# A minibinder for a DUF5050 domain-containing protein from Eubacteriales

Target sequence: MKRNAGCAVMIILGMLLAGCGNHTAAESTEMPEPDISSQEKNILMAAPADLGAIRQIHMENPSWEYYCAMEPASLAAPLKLTKLTQEANQITDTDDWFEKNNLSLNVEDSGKYGLGIPSDENGGKCRIQVVDGEKGEVFELDFSDFEYAGDFKQSEKEFVRQQIRYAQIKDHILYLSIGHLTYAESSPHNAYVAAVDLAEKKLLWKSQPLVSNAANFVIKGDVLLCGYGFTAEPDYIYQLDLGSGKVIDKTAVKSKADYLILKDNILYVRTYNTDYTFRIE

Starting binder sequence: MDWIDVAIALLGATLRQRIDDPDAVEAILAELRRRMEAADEAQADRRGRSRRFQFSFEVVSPSGIVYTLHIRLRLEGNGTIDIERLRVRPRRLA

Folding the sequences together gives this model.
């Protein structure tokens, strides 16, 4: 197995192929040009990605009452949110709202870690893939046991699975927002934030239910800001103590928060029908 | 970690399970990285937003096996990756 000779000698034939061009024409072109040969004449309808037998670590689902009974030594002080603006949505398209306000979901330094959140065959998102770039390790946290449903009808079965809406690593702790679609009523066992110690690969805490069903959350200092809303229920921005997941404050909003974006100490909150800005102190 | 490093690590974990030839896997991952770098540069102004990437190409291994790859992935604005499709099909060169 001659590493370097392989390429040169493959020209026997193969280097004519290589593109190093090749007579199969398959390797003839690259970006910026669309390579029809590389795109392979066969745009196959492929099954969803299967990441193989990555080491899986099952995340148990103890009741939130267990974590509720655990009292931390102290809680973080809530952030002061001073409302600056409140307007009915003027920009209909959320992407345009991001663009007009120059917003992004970029988060500060995740360090050595990277995240994958794959869709399964039915579109569910019950797993988080973790890359530890320092150790060169890849593993998968399985949250399928976080599936909570009240009494559901058989026809609703495909909608009751837990799905991870957003995840962010700070230091060695993974924080995630997890919940499922309900049919017509809110479920009392839905819409959680949870934290996992990535070094121990264990659940550290799970919040009370009904705190997070926005598309994201924001961590500032020792506080996690998330949003929950549902038809015919009060809607809030919640503040959670980052160390325990306990609610330390809430701010009423007119409809369900969809996005919470912190930029330059201004919190931009887009809800179903109303856009807000707050100064954070 | 850069999102390309994350994607390569995730794809590598799967490809090493499907392909017994480590030299072939490394050749595939090298070509993927090159294509991801070009595609990222082409969409640099969309950073912080959800972006979708698709790659189709062939790689000839030193052993004469041709691997056809078809990959689709989505990159969320916070750097989270969803590998929506990974297909690898081998064939002999001759």
């Amino acid at each position: 197995m001659k590493r370097n000779a392989g390429c040169a000698v493959m020209i026997i034939l193969g280097m004519l192929l290589a593109g190093c061009g090749n007579h199969t024409a398959a390797e003839s072109t690259e970006m910026p040009e669309p390579d029809i040969s590389s795109q392979e004449k066969n745009i196959l309808m492929a099954a969803p990605a299967d990441l193989g037998a990555i080491r899986q670590i099952h995340m148990e689902n103890p009741s939130w009452e267990y974590y509720c009974a655990m009292e931390p030594a102290s809680l973080a002080a809530p952030l002061k949110l001073t409302k600056l603006t409140q307007e009915a949505n003027q920009i209909t398209d959320t992407d345009d709202w991001f663009e007009k306000n120059n917003l992004s979901l970029n988060v500060e330094d995740s360090g050595k870690y990277g995240l994958g959140i794959p869709s399964d065959e039915n579109g569910g998102k019950c797993r988080i893939q973790v890359v530890d770039g320092e150790k060169g390790e890849v593993f998968e946290l399985d949250f399928s046991d976080f599936e909570y449903a009240g009494d559901f009808k058989q026809s609703e079965k495909e909608f009751v699975r837990q799905q991870i809406r957003y995840a962010q690593i700070k230091d060695h702790i993974l924080y995630l927002s997890i919940g499922h679609l309900t049919y017509a009523e809110s479920s009392p066992h839905n819409a959680y934030v949870a934290a996992v110690d990535l070094a121990e690969k264990k659940l550290l805490w799970k919040s009370q239910p009904l705190v997070s069903n926005a598309a994201n959350f924001v961590i500032k200092g020792d506080v996690l800001l998330c949003g929950y809303g549902f038809t015919a229920e009060p809607d809030y921005i919640y503040q959670l103590d980052l160390g325990s997941g306990k609610v330390i404050d809430k701010t009423a909003v007119k409809s369900k928060a969809d996005y919470l974006i912190l930029k330059d100490n201004i919190l931009y909150v887009r809800t179903y029908n109303t856009d807000y800005t707050f100064r954070i102190e | 970690m850069d999102w390309i490093d994350v994607a390569i690590a995730l794809l590598g974990a799967t490809l090493r399970q499907r392909i017994d030839d480590p030299d072939a896997v490394e050749a595939i991952l090298a070509e993927l990285r090159r294509r991801m770098e070009a595609a990222d540069e082409a969409q640099a102004d969309r950073r912080g937003r959800s972006r979708r990437f698709q790659f189709s190409f062939e790689v000839v291994s030193p052993s004469g096996i041709v691997y056809t790859l078809h990959i689709r992935l989505r990159l969320e604005g916070n750097g989270t990756i969803d590998i929506e499709r990974l297909r690898v099909r081998p064939r002999r060169l001759a």

All structures and binding effects described here were computed, and confirming them would take experiments.

## The first helix and third strand

The first design combined A9P with L86K and was predicted to bind more weakly than the starting binder, the initial reference. Proline kept alanine's contact with target V131, while lysine lost leucine's light touch on target A49, and the binder docked differently. Proline may have strained the first helix, although either substitution could have been responsible.

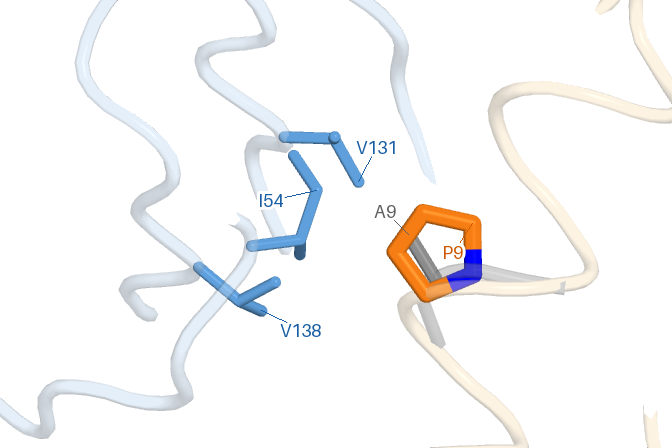
A9P near target I54, V131 and V138, with the old binder laid onto the new pose, the old side chain gray, the new one orange and target residues blue. Here and below, any dashes link polar atoms that lie close in one sampled model; the text goes by what most predictions agree on, which may be fewer bonds.

With L10R and I83R, the predicted effect was strongly negative. In a different pose, R10 retained leucine's contacts with target Q129 and V131, reached G116 and hydrogen-bonded to Q129. On the third strand, R83 gave up isoleucine's packing against target A49 and only grazed I117. The new hydrogen bond probably could not repay the cost of putting long, charged side chains at nonpolar contacts.

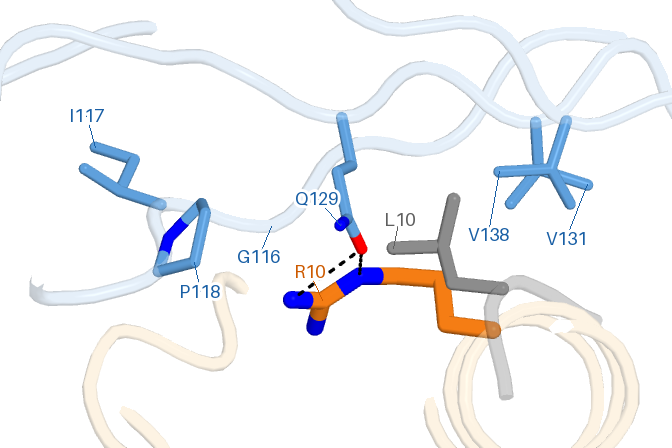
L10R with target G116, Q129, V131 and V138.

L10E with I83V also scored far below the reference. The binder could not be placed reliably, leaving no new contacts to interpret. Glutamate plausibly suited target V131 less well than leucine had, and the shorter valine may have offered less surface to target A49.

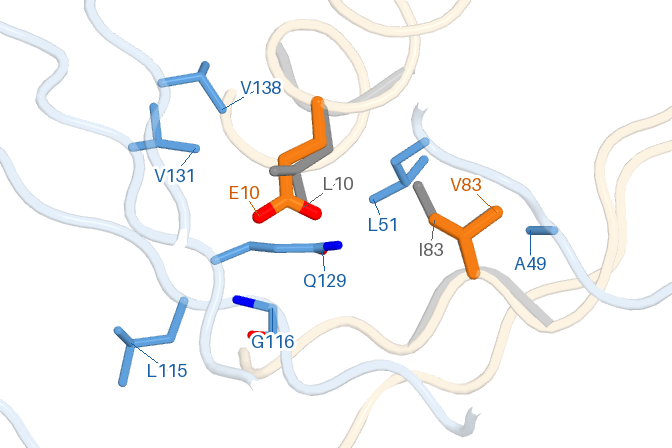
L10E and I83V laid onto the earlier design's pose, near target A49, Q129 and V131.

V6F alone was predicted to bind much worse. Valine had rested against target G114, whereas phenylalanine also reached K112, Y113 and V131 in a different pose. Glycine lets a helix approach the target backbone closely, so the bulky ring may have disrupted a snug fit despite touching more residues.

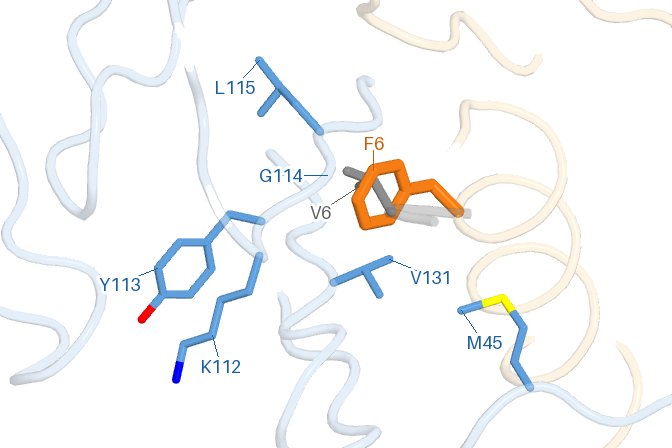
V6F beside target K112, Y113, G114 and V131.

## The strands and loops

E58M, in the first strand, left predicted binding about unchanged. Neither glutamate nor methionine made lasting contact with the target. The pose shifted and binder D82 gained a salt bridge to target K125, without a net benefit, so the substitution was not kept.

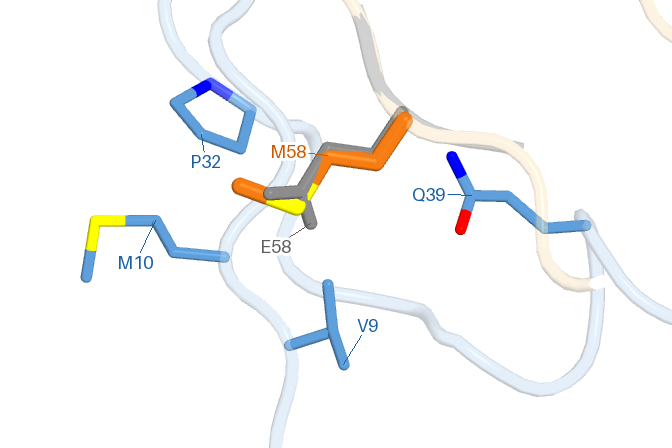
E58M with target V9, M10, P32 and Q39, the old binder laid onto the new pose.

The nearby V60G likewise scored about level with the reference and was set aside. Valine had no persistent target contact, while glycine formed a backbone hydrogen bond with target L44 in a different pose. Glycine's flexibility and poor strand propensity may have offset that gain.

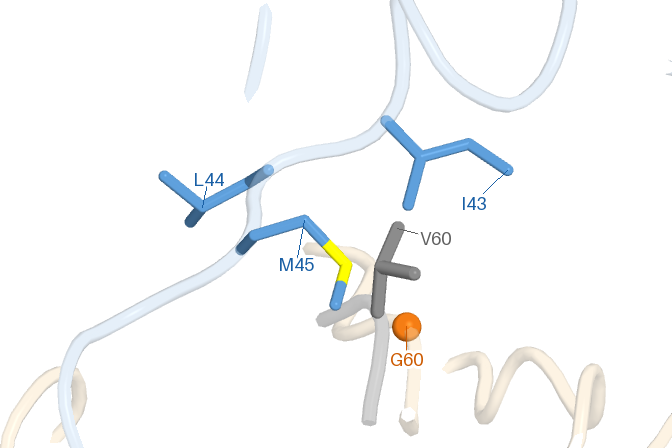
V60G near target I43, L44 and M45, with the old binder laid onto the new pose.

Pairing R49F with D82P had a large negative predicted effect. Binder R49 had lain against target E99, and D82 had contacted target I117 and P118 while hydrogen-bonding to the backbone and side chain of S119. The variant's placement was too uncertain to read. Phenylalanine removed a charge complementary to E99, and proline removed both a carboxylate and a backbone NH from the strand, so either could have mattered.

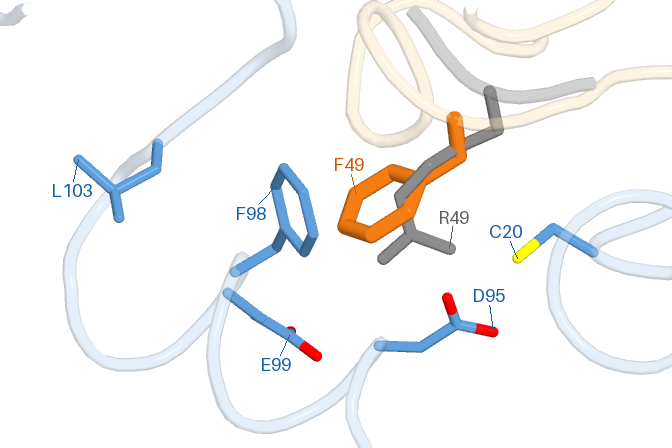
R49F with target D95, F98, E99 and L103.

The design carrying M1I and R85Q was predicted to bind worse. Binder I1 kept methionine's backbone hydrogen bond to target G111 and its contacts with K112 and Y113, but lost V131 and G133 in a different pose. Glutamine gave up arginine's marginal contact with target A47. Branched isoleucine may have lacked methionine's reach, though the two changes were not separated.

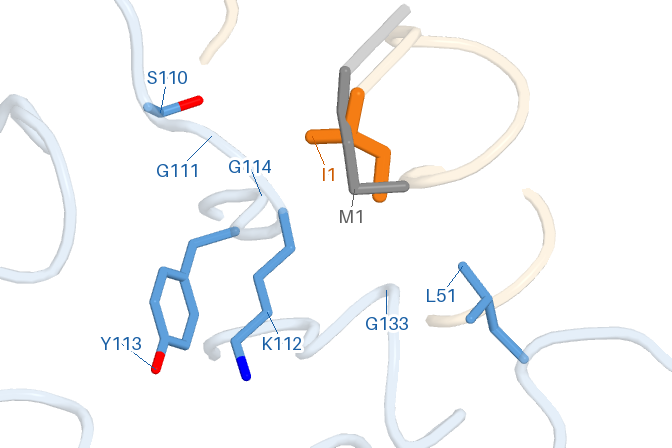
M1I among target G111, K112, Y113 and G133.

## The N-terminus and first helix

L10K together with Q17M was predicted to bind far more weakly. No dependable pose emerged to show what replaced L10's packing against target Q129 and V131, or Q17's faint contact with target A53. Charges of both signs at binder position 10 had now accompanied large losses, suggesting a nonpolar preference, although each came with a second substitution.

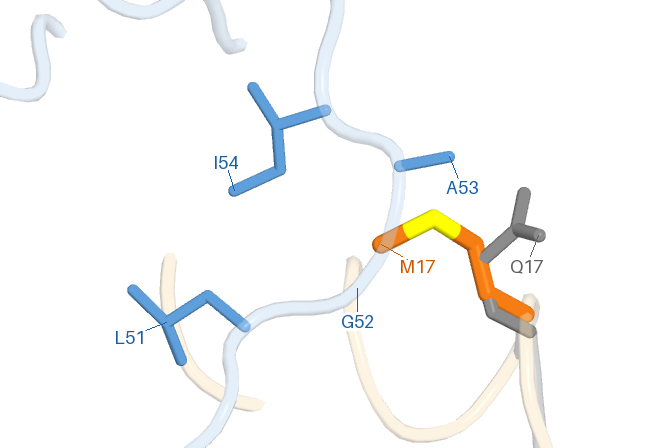
Q17M laid onto the earlier design's pose, near target L51, G52, A53 and I54.

For A13E, the predicted effect was roughly neutral, and the reference stayed. Alanine had nestled against target I54 and V138, but glutamate had no stable target contact in a different pose. An alternative docking may have spared the charge from burial, so the result did not show that this nonpolar patch accepted glutamate.

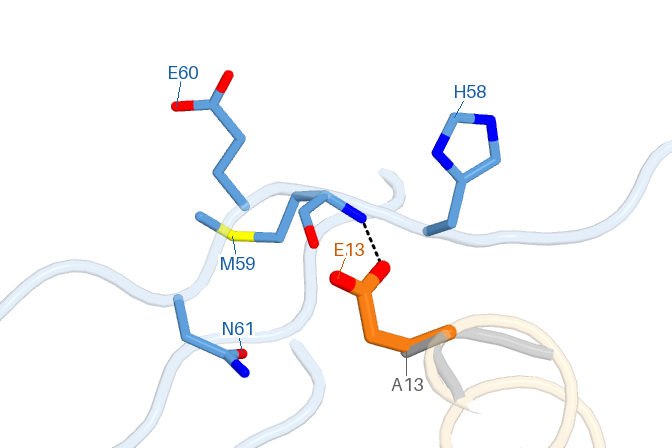
A13E with target H58, M59, E60 and N61, the old binder laid onto the new pose.

M1Y with R18M scored well below the reference in the predictions. Tyrosine still touched target K112 and G133, but lost Y113, V131 and the backbone hydrogen bond to G111. M18 lacked arginine's hydrogen bond to the target D50 backbone and merely brushed M45 and A47. As the pose shifted, binder G48 also lost its backbone bond to target L105. These losses apparently outweighed a new salt bridge from binder D82 to target K125.

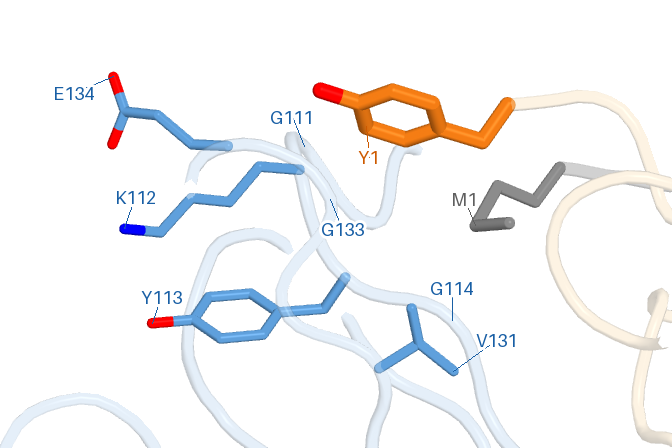
M1Y near target G111, K112, Y113, V131 and G133.

V6T combined with A94S was predicted to bind more tightly, and this design became the reference. Threonine sat against target G114 as valine had, and neither residue at binder position 94 engaged the target steadily. In the shifted pose, binder M1 gained a backbone hydrogen bond to target Y113 and a contact with G114. Unlike phenylalanine, threonine preserved valine's compact shape, and its hydroxyl may have suited the nearby backbone, but neither substitution could be credited alone.

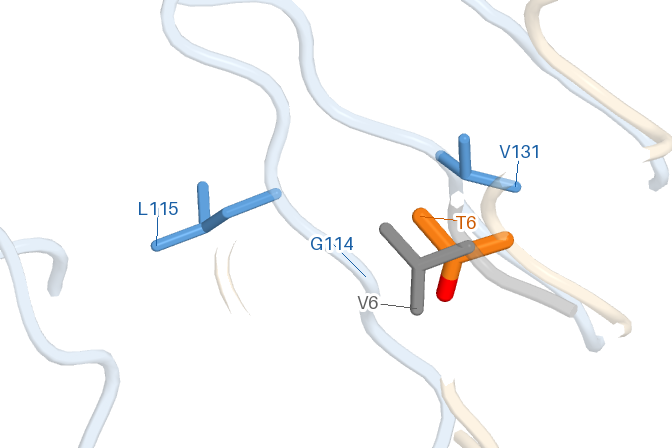
V6T beside target G114, L115 and V131.

## The sheet and neighboring contacts

Adding E76R, in the second strand, had a positive predicted effect, and the design became the new reference with T6 and S94 retained. Glutamate had only skimmed target K125. In a different pose, arginine hydrogen-bonded to the backbone of target R165, while also lying near the like-charged K125. Its long side chain could donate to a backbone carbonyl, as glutamate could not, which probably outweighed the repulsion.

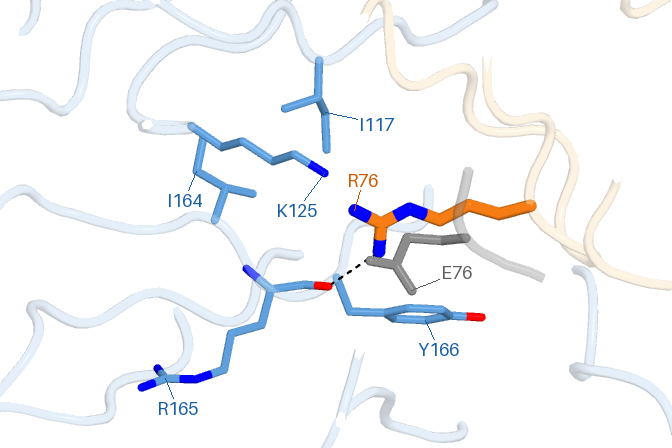
E76R with target I117, K125, R165 and Y166.

A13V with I81V was predicted to bind more weakly than this reference. V13 kept alanine's contact with target V138 but lost I54, whereas V81 preserved isoleucine's backbone hydrogen bonds to target L115 and I117. The shifted pose brought binder M1 against target G114 and binder L10 against target V138. Valine's branching may have suited the helix poorly, or shortening I81 may have loosened the packing around the strand.

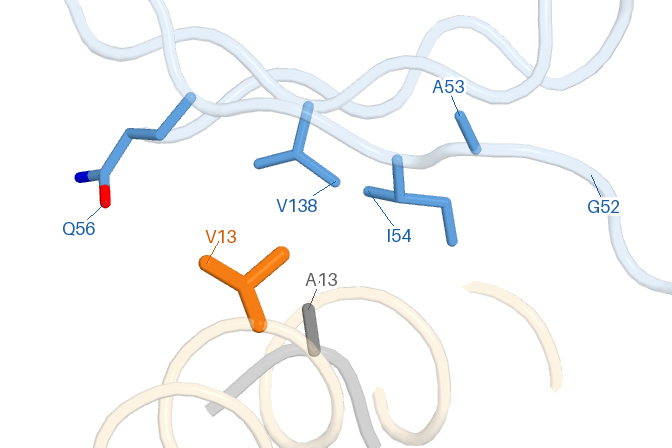
A13V near target A53, I54 and V138.

P90E was predicted to bind about as well as the reference and was not carried forward. The pose shifted, but neither proline nor glutamate held a contact with the target, consistent with a position outside the interface.

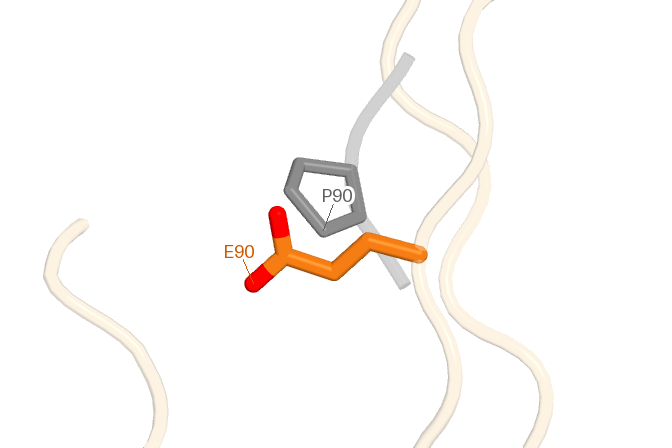
P90E, with no target residue close enough to be drawn.

The design with M1E and N78L scored far below the reference. In a different pose, E1 lost methionine's backbone hydrogen bond to target G111 and all its surrounding packing. Binder N78 had contacted target L105 and hydrogen-bonded to Y166 and the A167 backbone, whereas leucine only brushed L105, N106 and E108. Losing a nonpolar anchor and a polar one together probably explained the size of the predicted loss.

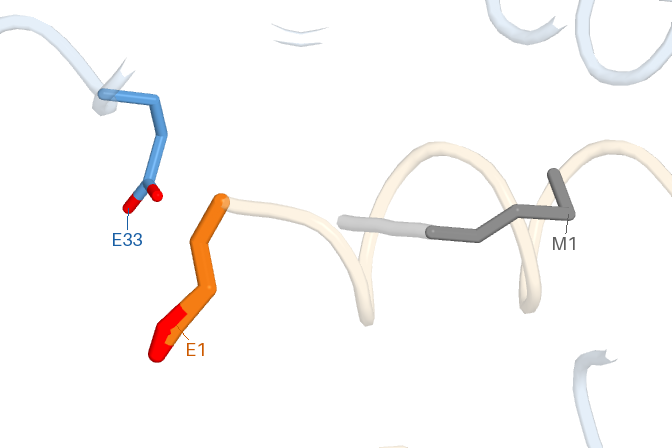
M1E with target E33, the old binder laid onto the new pose.

## The interface as a whole

The best design carried V6T, E76R and A94S. It was predicted to bind far better than the starting binder, with a confidently modelled interface.

Final binder sequence: MDWIDTAIALLGATLRQRIDDPDAVEAILAELRRRMEAADEAQADRRGRSRRFQFSFEVVSPSGIVYTLHIRLRLRGNGTIDIERLRVRPRRLS

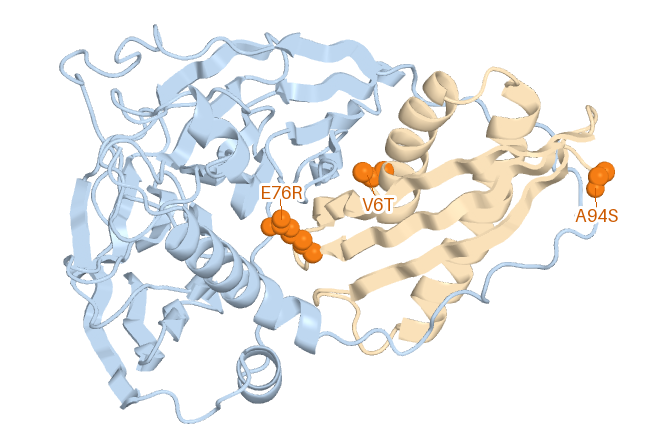
The final complex, with the target pale blue, the binder pale orange and side chains that differ from the start shown as orange spheres.

The predictions favored a binder whose third strand paired with the target backbone, I81 bonding to target L115 and I117, and I83 to target I117 and S119. Beside it, the preferred residues were polar: aspartate at binder position 82 for a salt bridge to target K125, asparagine at 78 for target Y166 and A167, and arginine at 76 for the target R165 backbone.

At the N-terminus, they favored flexible methionine, spanning target G111 to Y113 and reaching V131 and G133. The first helix did best with a compact residue at position 6 against target G114, alanine at 9 and leucine at 10 over target V131, and alanine at 13 against target I54 and V138. Binder R16 added a salt bridge to target D50.

The clearest feature to avoid was aromatic bulk at binder position 6. Charge at 10 or 83, proline at 9 or 82, and replacement of M1 or N78 also appeared unfavorable, although that evidence came from paired substitutions. Added contacts alone were a poor guide, since several designs gained them without any improvement in predicted binding.